Editing a minibinder against interleukin-1

The target is interleukin-1 from Artiodactyla: MAHPMLQKYPSYHHIRDSWQMVWVVKGNSLIAVPSSNNVEPVILSLIACRDMEFHEEGKGTPHYMGIKDKNLCLYCTEIQGYPTLQLKEEDIMNLYSKPRGEKHFLFHRSDEGSTVVFQSVSYPGWFIATSSEAGQPVTLTKERGTAKSTNYYLEGGL

The starting binder is: SDEAIIEYFREGGFSAEEMIEIILNAAERKIESGELKNAEEVSEYMRRALRILIEFLEERERQQ

Here is the predicted structure of the unmutated complex.
């Protein structure tokens, strides 16, 4: 028996890196900080893009990434020749509802063991990354496995 | 390719209804671009895509 149609919504996750850093919004940036009772981490919103044109075999299905309850989405753009991660005011469900994907808001989501990796669709080879130094911005990097972590633990699926 | 479509469906966590919408939107895009040039090509594309979808859904159900 088919289920009744339910309203589509993102999956919701707590996110941590390999240094146990969580993410917080500070101004217009995401900042990686140590988890503590005094920190309220963001809840990451994820939803798969319905535009099959952006799917690339082996890279993981493209997703929109947002911050729950803040009307903010992760966005990639080039600043002074460098792919740069920003937060942009946008409703993740408005992005999802469009029949054509919004390329600069898309990330390939792929699994590596128990972690996930996010690669920019607009800037192939650039990955979401966090520094081992607390209080640094969440960025993009082209070199995985260096001083920055690109592997994240997603908890939940609310 | 068929395998690329299957991978996309598996990884995306889409409902059956969403996957149908994705196939239809892709077909419309291909018609607009000229990749599908006539009714015969559209029909063949749709049959192929729907066959892949049906097989995928049957496989998903067996693994539950």

Every structure and binding effect described here is predicted by computation, not measured.

Round 1. We begin with p.Gly12Ala/p.Arg29Gln, taking the starting binder as the reference. Binder Gly12 grazes target Ala48 and Thr61, while Arg29 forms a salt bridge with target Asp51 and lies against Glu53 and the similarly charged Arg100. The pair is strongly disfavored by the calculation. No reliable complex emerges, so we cannot tell which edit is responsible.

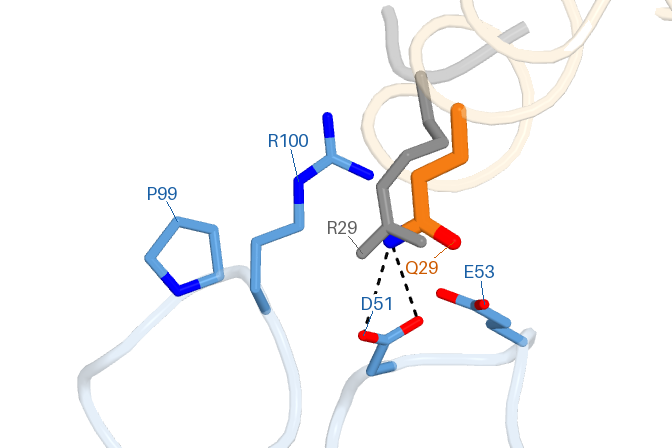
The p.Arg29Gln edit near target Asp51, Glu53 and Arg100, with the old side chain gray, the new one orange and target residues blue. Each close-up shows one of several predicted models, with close polar atoms joined by dashes; only those that persist from model to model count as bonds in the text.

Round 2. Next comes p.Glu7Gln/p.Lys30Arg. In the binder's first helix, Glu7 touches target His55 and the Gly58 backbone, close to negative Glu57; in its second, Lys30 just reaches target Glu53. The modelled interaction gets stronger, and this becomes the reference. Gln7 holds no lasting contact, but Arg30 forms a salt bridge with Glu53. Less repulsion, the new charge pair, or both may help.

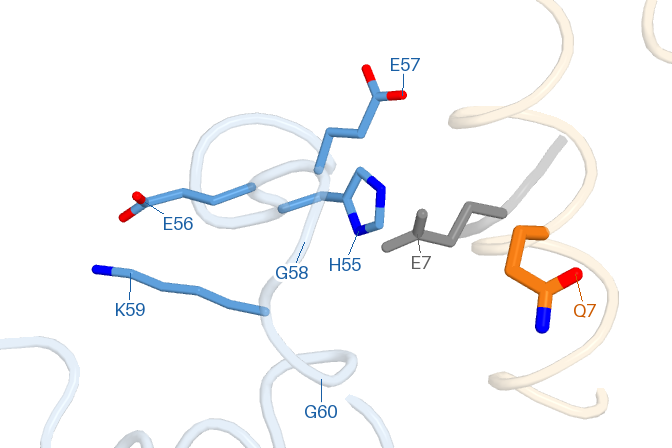
The p.Glu7Gln edit beside target His55, Glu57 and Gly58.

Round 3. Now take p.Ala4Ser/p.Ala26Ser. Binder Ala4 hydrogen-bonds through its backbone to target His55 and rests against Glu57; Ala26 brushes target Met52 and Glu53. The variant ranks higher, and both serines join the reference. Ser4 adds a side-chain hydrogen bond to His55, Ser26 still brushes Met52, and the binder's Ser1 backbone now bonds to Glu57. A small hydroxyl plausibly suits this polar loop.

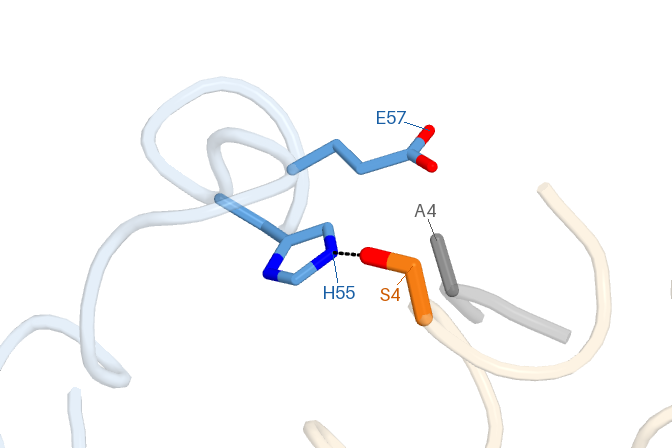
The p.Ala4Ser edit with target His55 and Glu57.

Round 4. In p.Ser4Thr/p.Glu18Leu, we replace that serine at target His55 and Glu57, along with binder Glu18, which pairs with target Lys8 and hydrogen-bonds to Tyr96. The prediction is strongly deleterious. Thr4 merely leans on His55, Leu18 makes only glancing contacts, and binder Gly13 loses its backbone bond to Lys8. Losing polar bonds at both sites probably explains the drop.

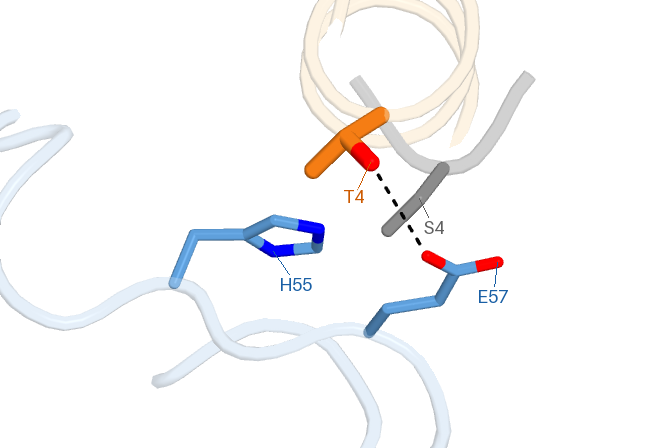
The p.Ser4Thr edit with target His55 and Glu57.

Round 5. Consider p.Glu11Asp/p.Ser26Ala. Binder Glu11 hydrogen-bonds to the side chain and backbone of target Thr61, and Ser26 skims target Met52. The effect is predicted to be neutral, so the reference stays. Asp11 retains the side-chain bond and Ala26 the light touch, suggesting that a shorter acid can serve here.

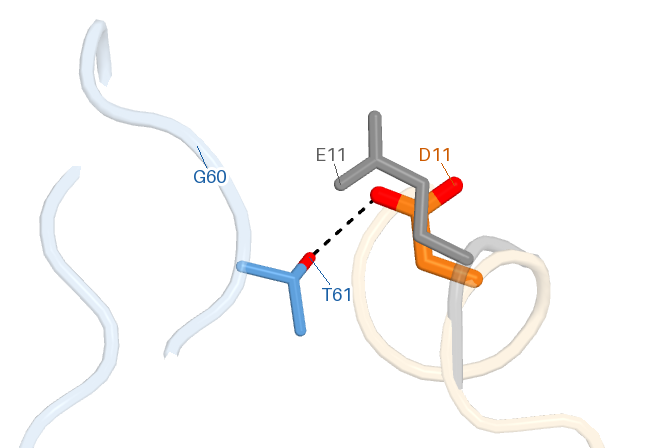
The p.Glu11Asp edit beside target Gly60 and Thr61.

Round 6. We turn to p.Tyr8Leu/p.Arg29Lys. Binder Tyr8 nestles against target Met52, His55 and Thr61 and hydrogen-bonds to the Cys49 backbone; Arg29 pairs with target Asp51. This variant is far inferior by the score and yields no trustworthy placement. Leucine has neither the ring nor the hydrogen-bond donor of tyrosine, a likely cost, although the lysine may contribute.

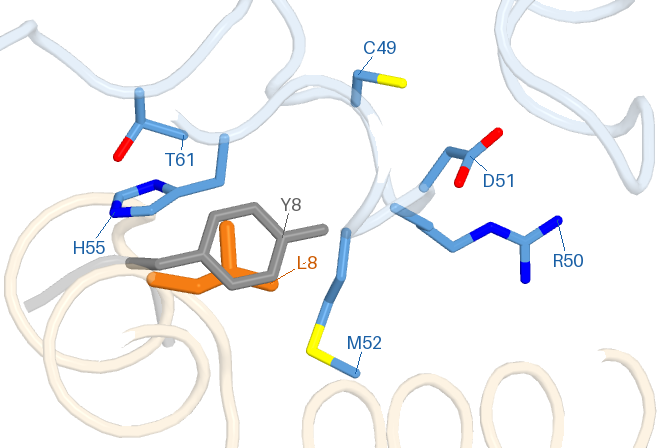
The p.Tyr8Leu edit among target Cys49, Met52, His55 and Thr61.

Round 7. Both edits in p.Glu18Ile/p.Ile22Phe fall in the binder's second helix, where Glu18 engages target Lys8 and Tyr96, and Ile22 lies against target Arg50 and Met52. The design ranks much lower, with its position left uncertain. Isoleucine cannot supply the acid's polar bonds, and phenylalanine may be too bulky.

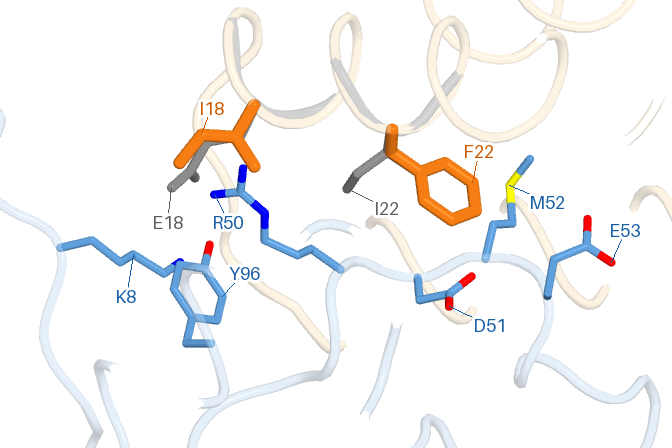
The p.Glu18Ile/p.Ile22Phe variant laid onto the reference pose, near target Lys8, Arg50, Met52 and Tyr96.

Round 8. Further along that helix is p.Arg29Trp/p.Glu32Pro. Binder Arg29 forms a salt bridge with target Asp51, and Glu32 with target Arg100. The calculation heavily disfavors the change and finds no dependable complex. Neither replacement can pair charges, and proline may also distort the helix.

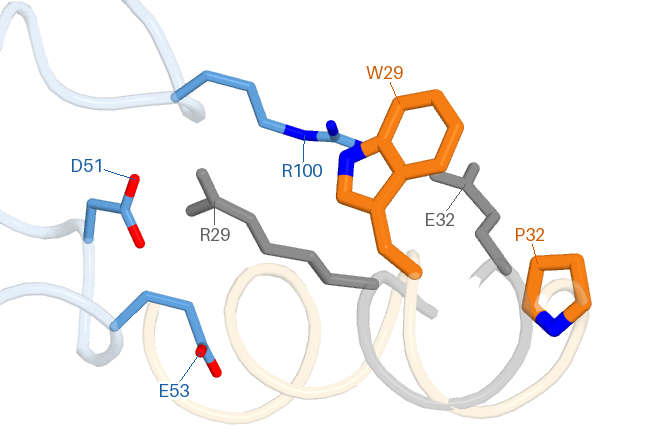
The p.Arg29Trp/p.Glu32Pro variant laid onto the reference pose, near target Asp51, Glu53 and Arg100.

Round 9. Next is p.Phe14Leu/p.Arg29Ile. Phe14, in the loop after the binder's first helix, covers target Ala48 and Arg50, while Arg29 meets target Asp51, Glu53 and Arg100. The modelled interaction gets much weaker, and no convincing arrangement remains. Leucine may cover less surface than the ring, and isoleucine may suit its charged neighbors poorly.

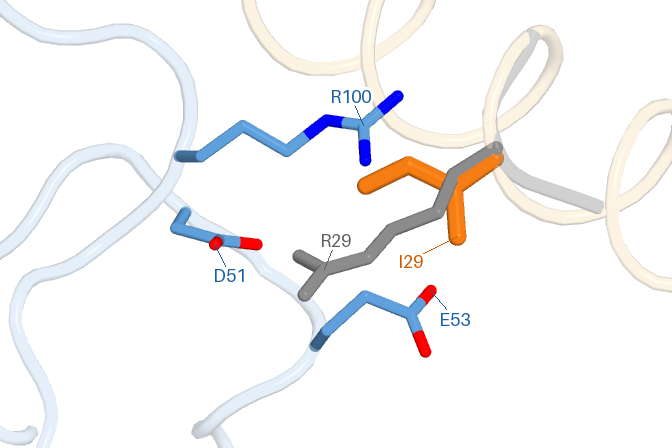
The p.Arg29Ile edit, laid onto the reference pose, near target Asp51, Glu53 and Arg100.

Round 10. With p.Tyr8Trp/p.Arg29Lys, we revisit the binder tyrosine at target Cys49, Met52, His55 and Thr61, and the arginine at target Asp51. The variant ranks lower. Trp8 keeps the tyrosine's contacts and adds Arg50 and Asp51, and Lys29 keeps the salt bridge, but binder Ser4 loses its backbone bond to His55. The larger ring may displace the helix. Still, with Lys29 common to both, tryptophan fares better than the leucine of round 6.

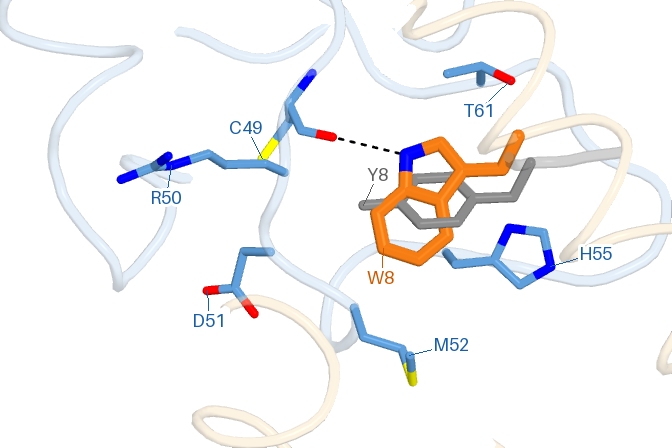
The p.Tyr8Trp edit among target Cys49, Arg50, Asp51, Met52, His55 and Thr61.

Round 11. The edits p.Arg29Gln/p.Glu32Arg replace the binder's salt-bridge partners for target Asp51 and Arg100, respectively. The ranking is essentially unchanged, and we keep the reference. Gln29 hydrogen-bonds to Asp51 and touches Arg100, while Arg32 finds no stable partner. Neither bridge seems essential. That casts suspicion on the alanine at binder position 12 in round 1, though the background differs.

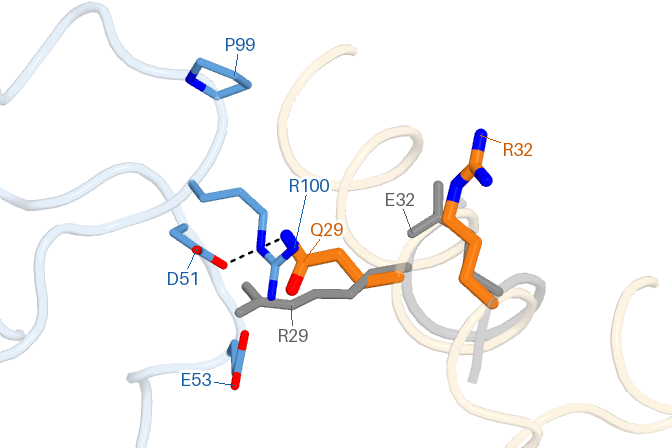
The p.Arg29Gln/p.Glu32Arg edits near target Asp51, Glu53 and Arg100.

Round 12. Now we try p.Tyr8Arg/p.Glu18Lys. Binder Tyr8 sits against target Met52, His55 and Thr61, and Glu18 pairs with target Lys8. The combination is predicted to be highly deleterious, with no credible docking. Plausibly, arginine fits the tyrosine's niche badly, while the new lysine repels Lys8.

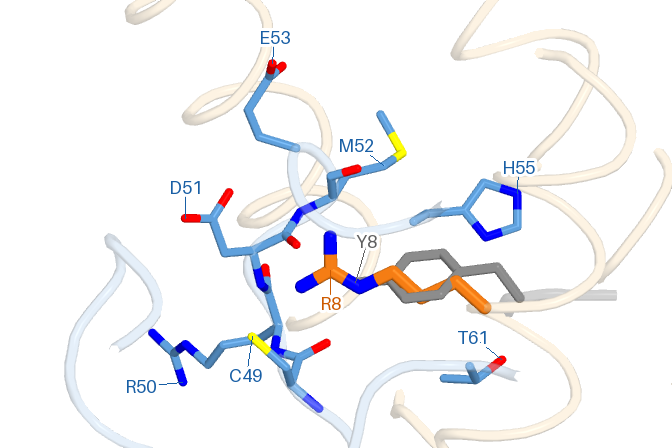
The p.Tyr8Arg edit, laid onto the reference pose, among target Cys49, Met52, His55 and Thr61.

Round 13. In p.Glu11Leu/p.Phe14Leu, the outgoing binder residues are the acid bonded to target Thr61 and the ring over target Ala48 and Arg50. By the score, the result is greatly inferior. Its placement is unreliable, so we can only infer that the missing hydrogen bonds, the missing ring, or both matter.

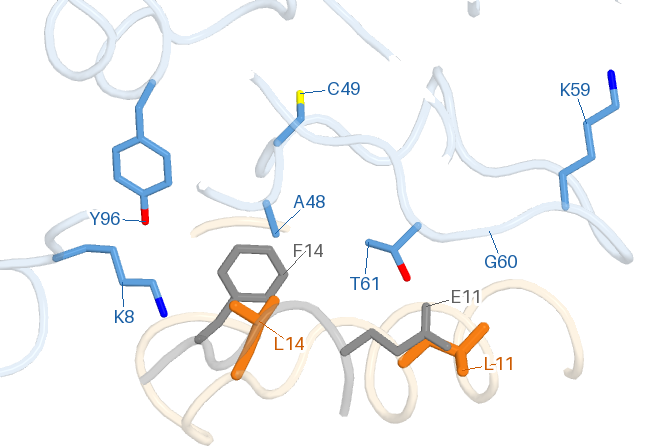
The p.Glu11Leu/p.Phe14Leu edits near target Lys8, Ala48, Thr61 and Tyr96.

Round 14. Take p.Ser4Arg/p.Glu11Met, at the binder residues that hydrogen-bond to target His55 and Thr61, respectively. The modelled interaction weakens sharply. Arg4 reaches the backbone of target Met52 and His55, but Met11 hardly meets Thr61. Binder Tyr8 also loses Thr61, and Ser1 its backbone bond to target Glu57. New contacts by binder Gln7 and Asn25 apparently cannot compensate.

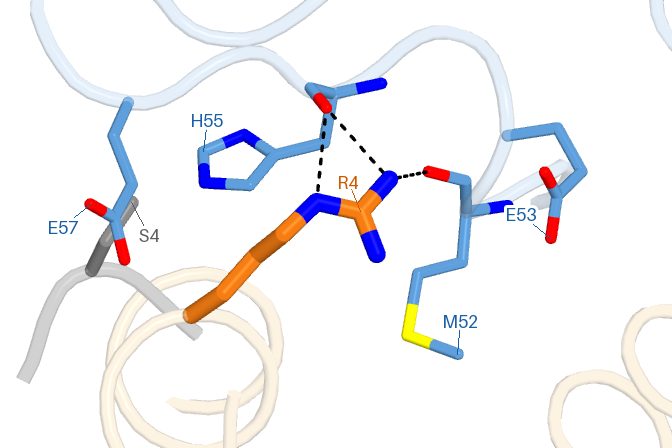
The p.Ser4Arg edit near target Met52, His55 and Glu57.

Round 15. Next comes p.Phe14Leu/p.Asn25Phe. Binder Phe14 rests on target Ala48 and Arg50, and Asn25 grazes target Pro99. This pair ranks far lower. Phe25 spreads over target Arg50, Asp51 and Pro99, but the binder shifts, Leu14 makes only faint contact, and binder Ser1 and Ser4 lose bonds to target Glu57 and His55. Every variant with Leu14 has fared badly, which implicates that edit without isolating it.

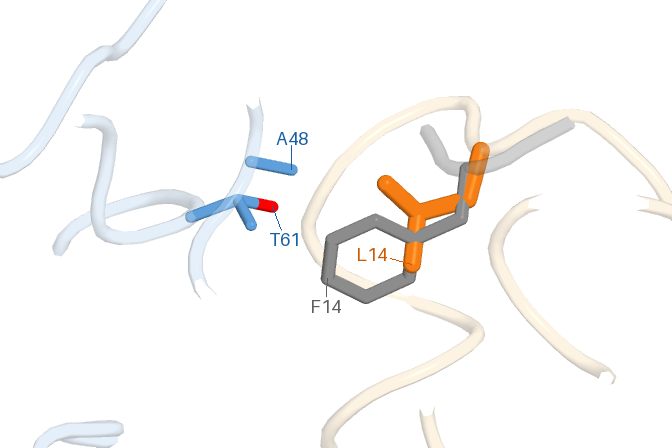
The p.Phe14Leu edit near target Ala48 and Thr61, with the old binder laid onto the new pose.

Round 16. Consider p.Glu11Asp/p.Ala49His. Binder Glu11 bonds to target Thr61, while Ala49, in the third helix, has no regular target contact. The calculation favors the pair, making it the reference. Asp11 holds Thr61, His49 lightly touches target Met52, and binder Ser4 gains a hydrogen bond to target Glu57. Since Asp11 appeared in a neutral pair in round 5, histidine may be the helpful edit, though its slight contact explains little.

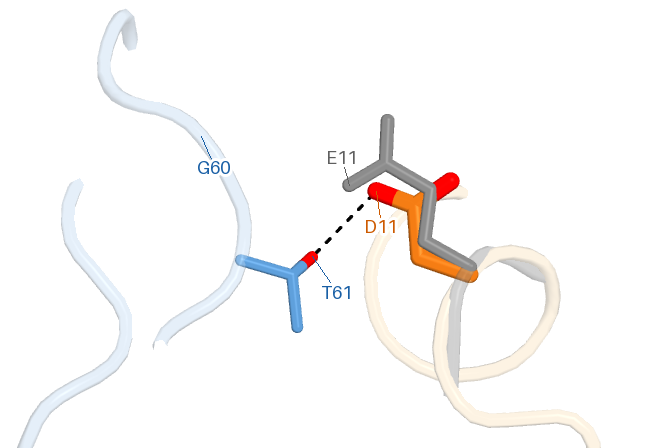
The p.Glu11Asp edit next to target Gly60 and Thr61.

Round 17. We move to p.Arg29Ser/p.Glu35Lys. Binder Arg29 pairs with target Asp51 but sits near positive Arg100; Glu35, in a loop, has no consistent partner. The change is predicted to be beneficial and enters the reference. Ser29 touches target Glu53 and hydrogen-bonds to Arg100, Lys35 brushes Glu53, and binder Arg30 settles against it. Relieving repulsion at Arg100 and adding positive charge near Glu53 may outweigh the lost bridge.

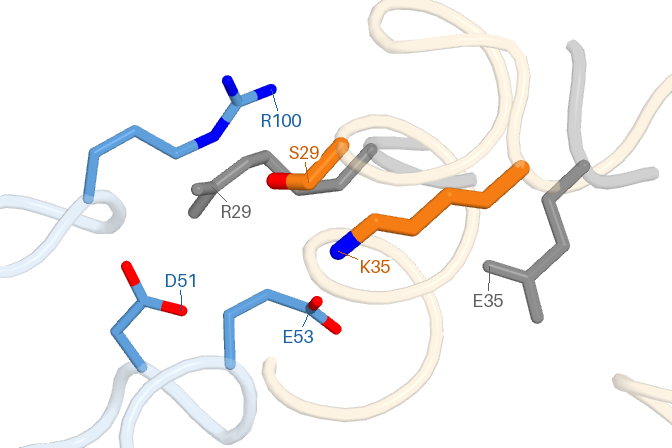
The p.Arg29Ser/p.Glu35Lys edits near target Asp51, Glu53 and Arg100.

Round 18. With p.Ser29Tyr/p.His49Trp, we replace the binder serine at target Glu53 and Arg100, and the histidine against target Met52. The variant is inferior by the score, so the reference stands. Both rings touch those same partners, but the serine's hydrogen bond is gone. Despite small gains elsewhere, binder Glu32 loses its bridge to Arg100 and Tyr8 its contact with target His55, perhaps through crowding.

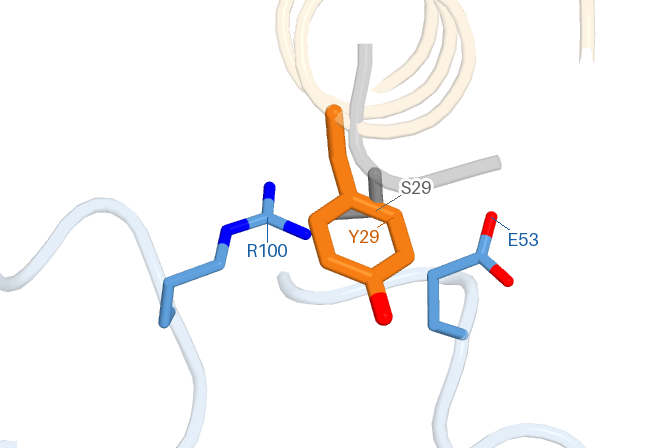
The p.Ser29Tyr edit with target Glu53 and Arg100.

The best design is that of round 17, which also carries the edits of rounds 2, 3 and 16. It ranks far above the start, with a confidently predicted interface: SDESIIQYFRDGGFSAEEMIEIILNSAESRIESGKLKNAEEVSEYMRRHLRILIEFLEERERQQ

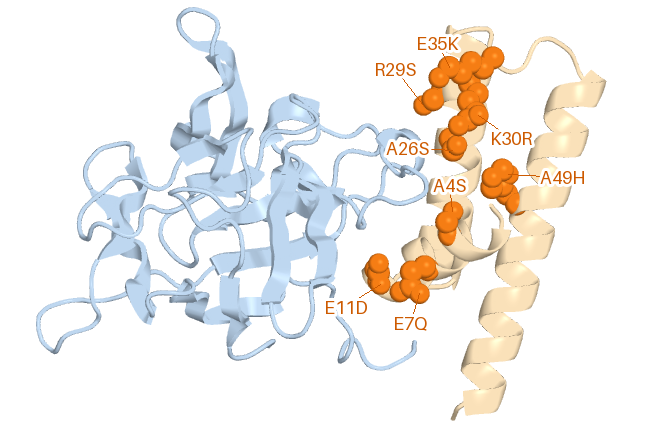
The final complex, with the target pale blue, the binder pale orange and side chains that differ from the start as orange spheres.

So what does this target want? Bearing in mind that the edits came in pairs, the predictions favor a binder that surrounds target Met52 with Tyr8, Ile22, Ser26 and His49, and keeps an aromatic Phe14 against target Arg50. Tyrosine suits position 8, apparently by combining a ring of the right size with a bond to the target's Cys49 backbone.

Around that core, they favor polar side chains on the binder: a small serine at 4 for target His55 and Glu57, an acid at 11 for Thr61, and glutamate at 18 near Lys8 and Tyr96. Binder Arg30 complements target Glu53, while Asn25, Glu28, Ser29 and Glu32 gather around target Arg100.

They disfavor designs that swap the binder's rings at 8 or 14 for leucine, put hydrophobic residues at 11 or 18, enlarge Ser4, or place bulky hydrophobic groups at 29. Extra contact at one site is a poor trade, in these models, when hydrogen bonds elsewhere are lost.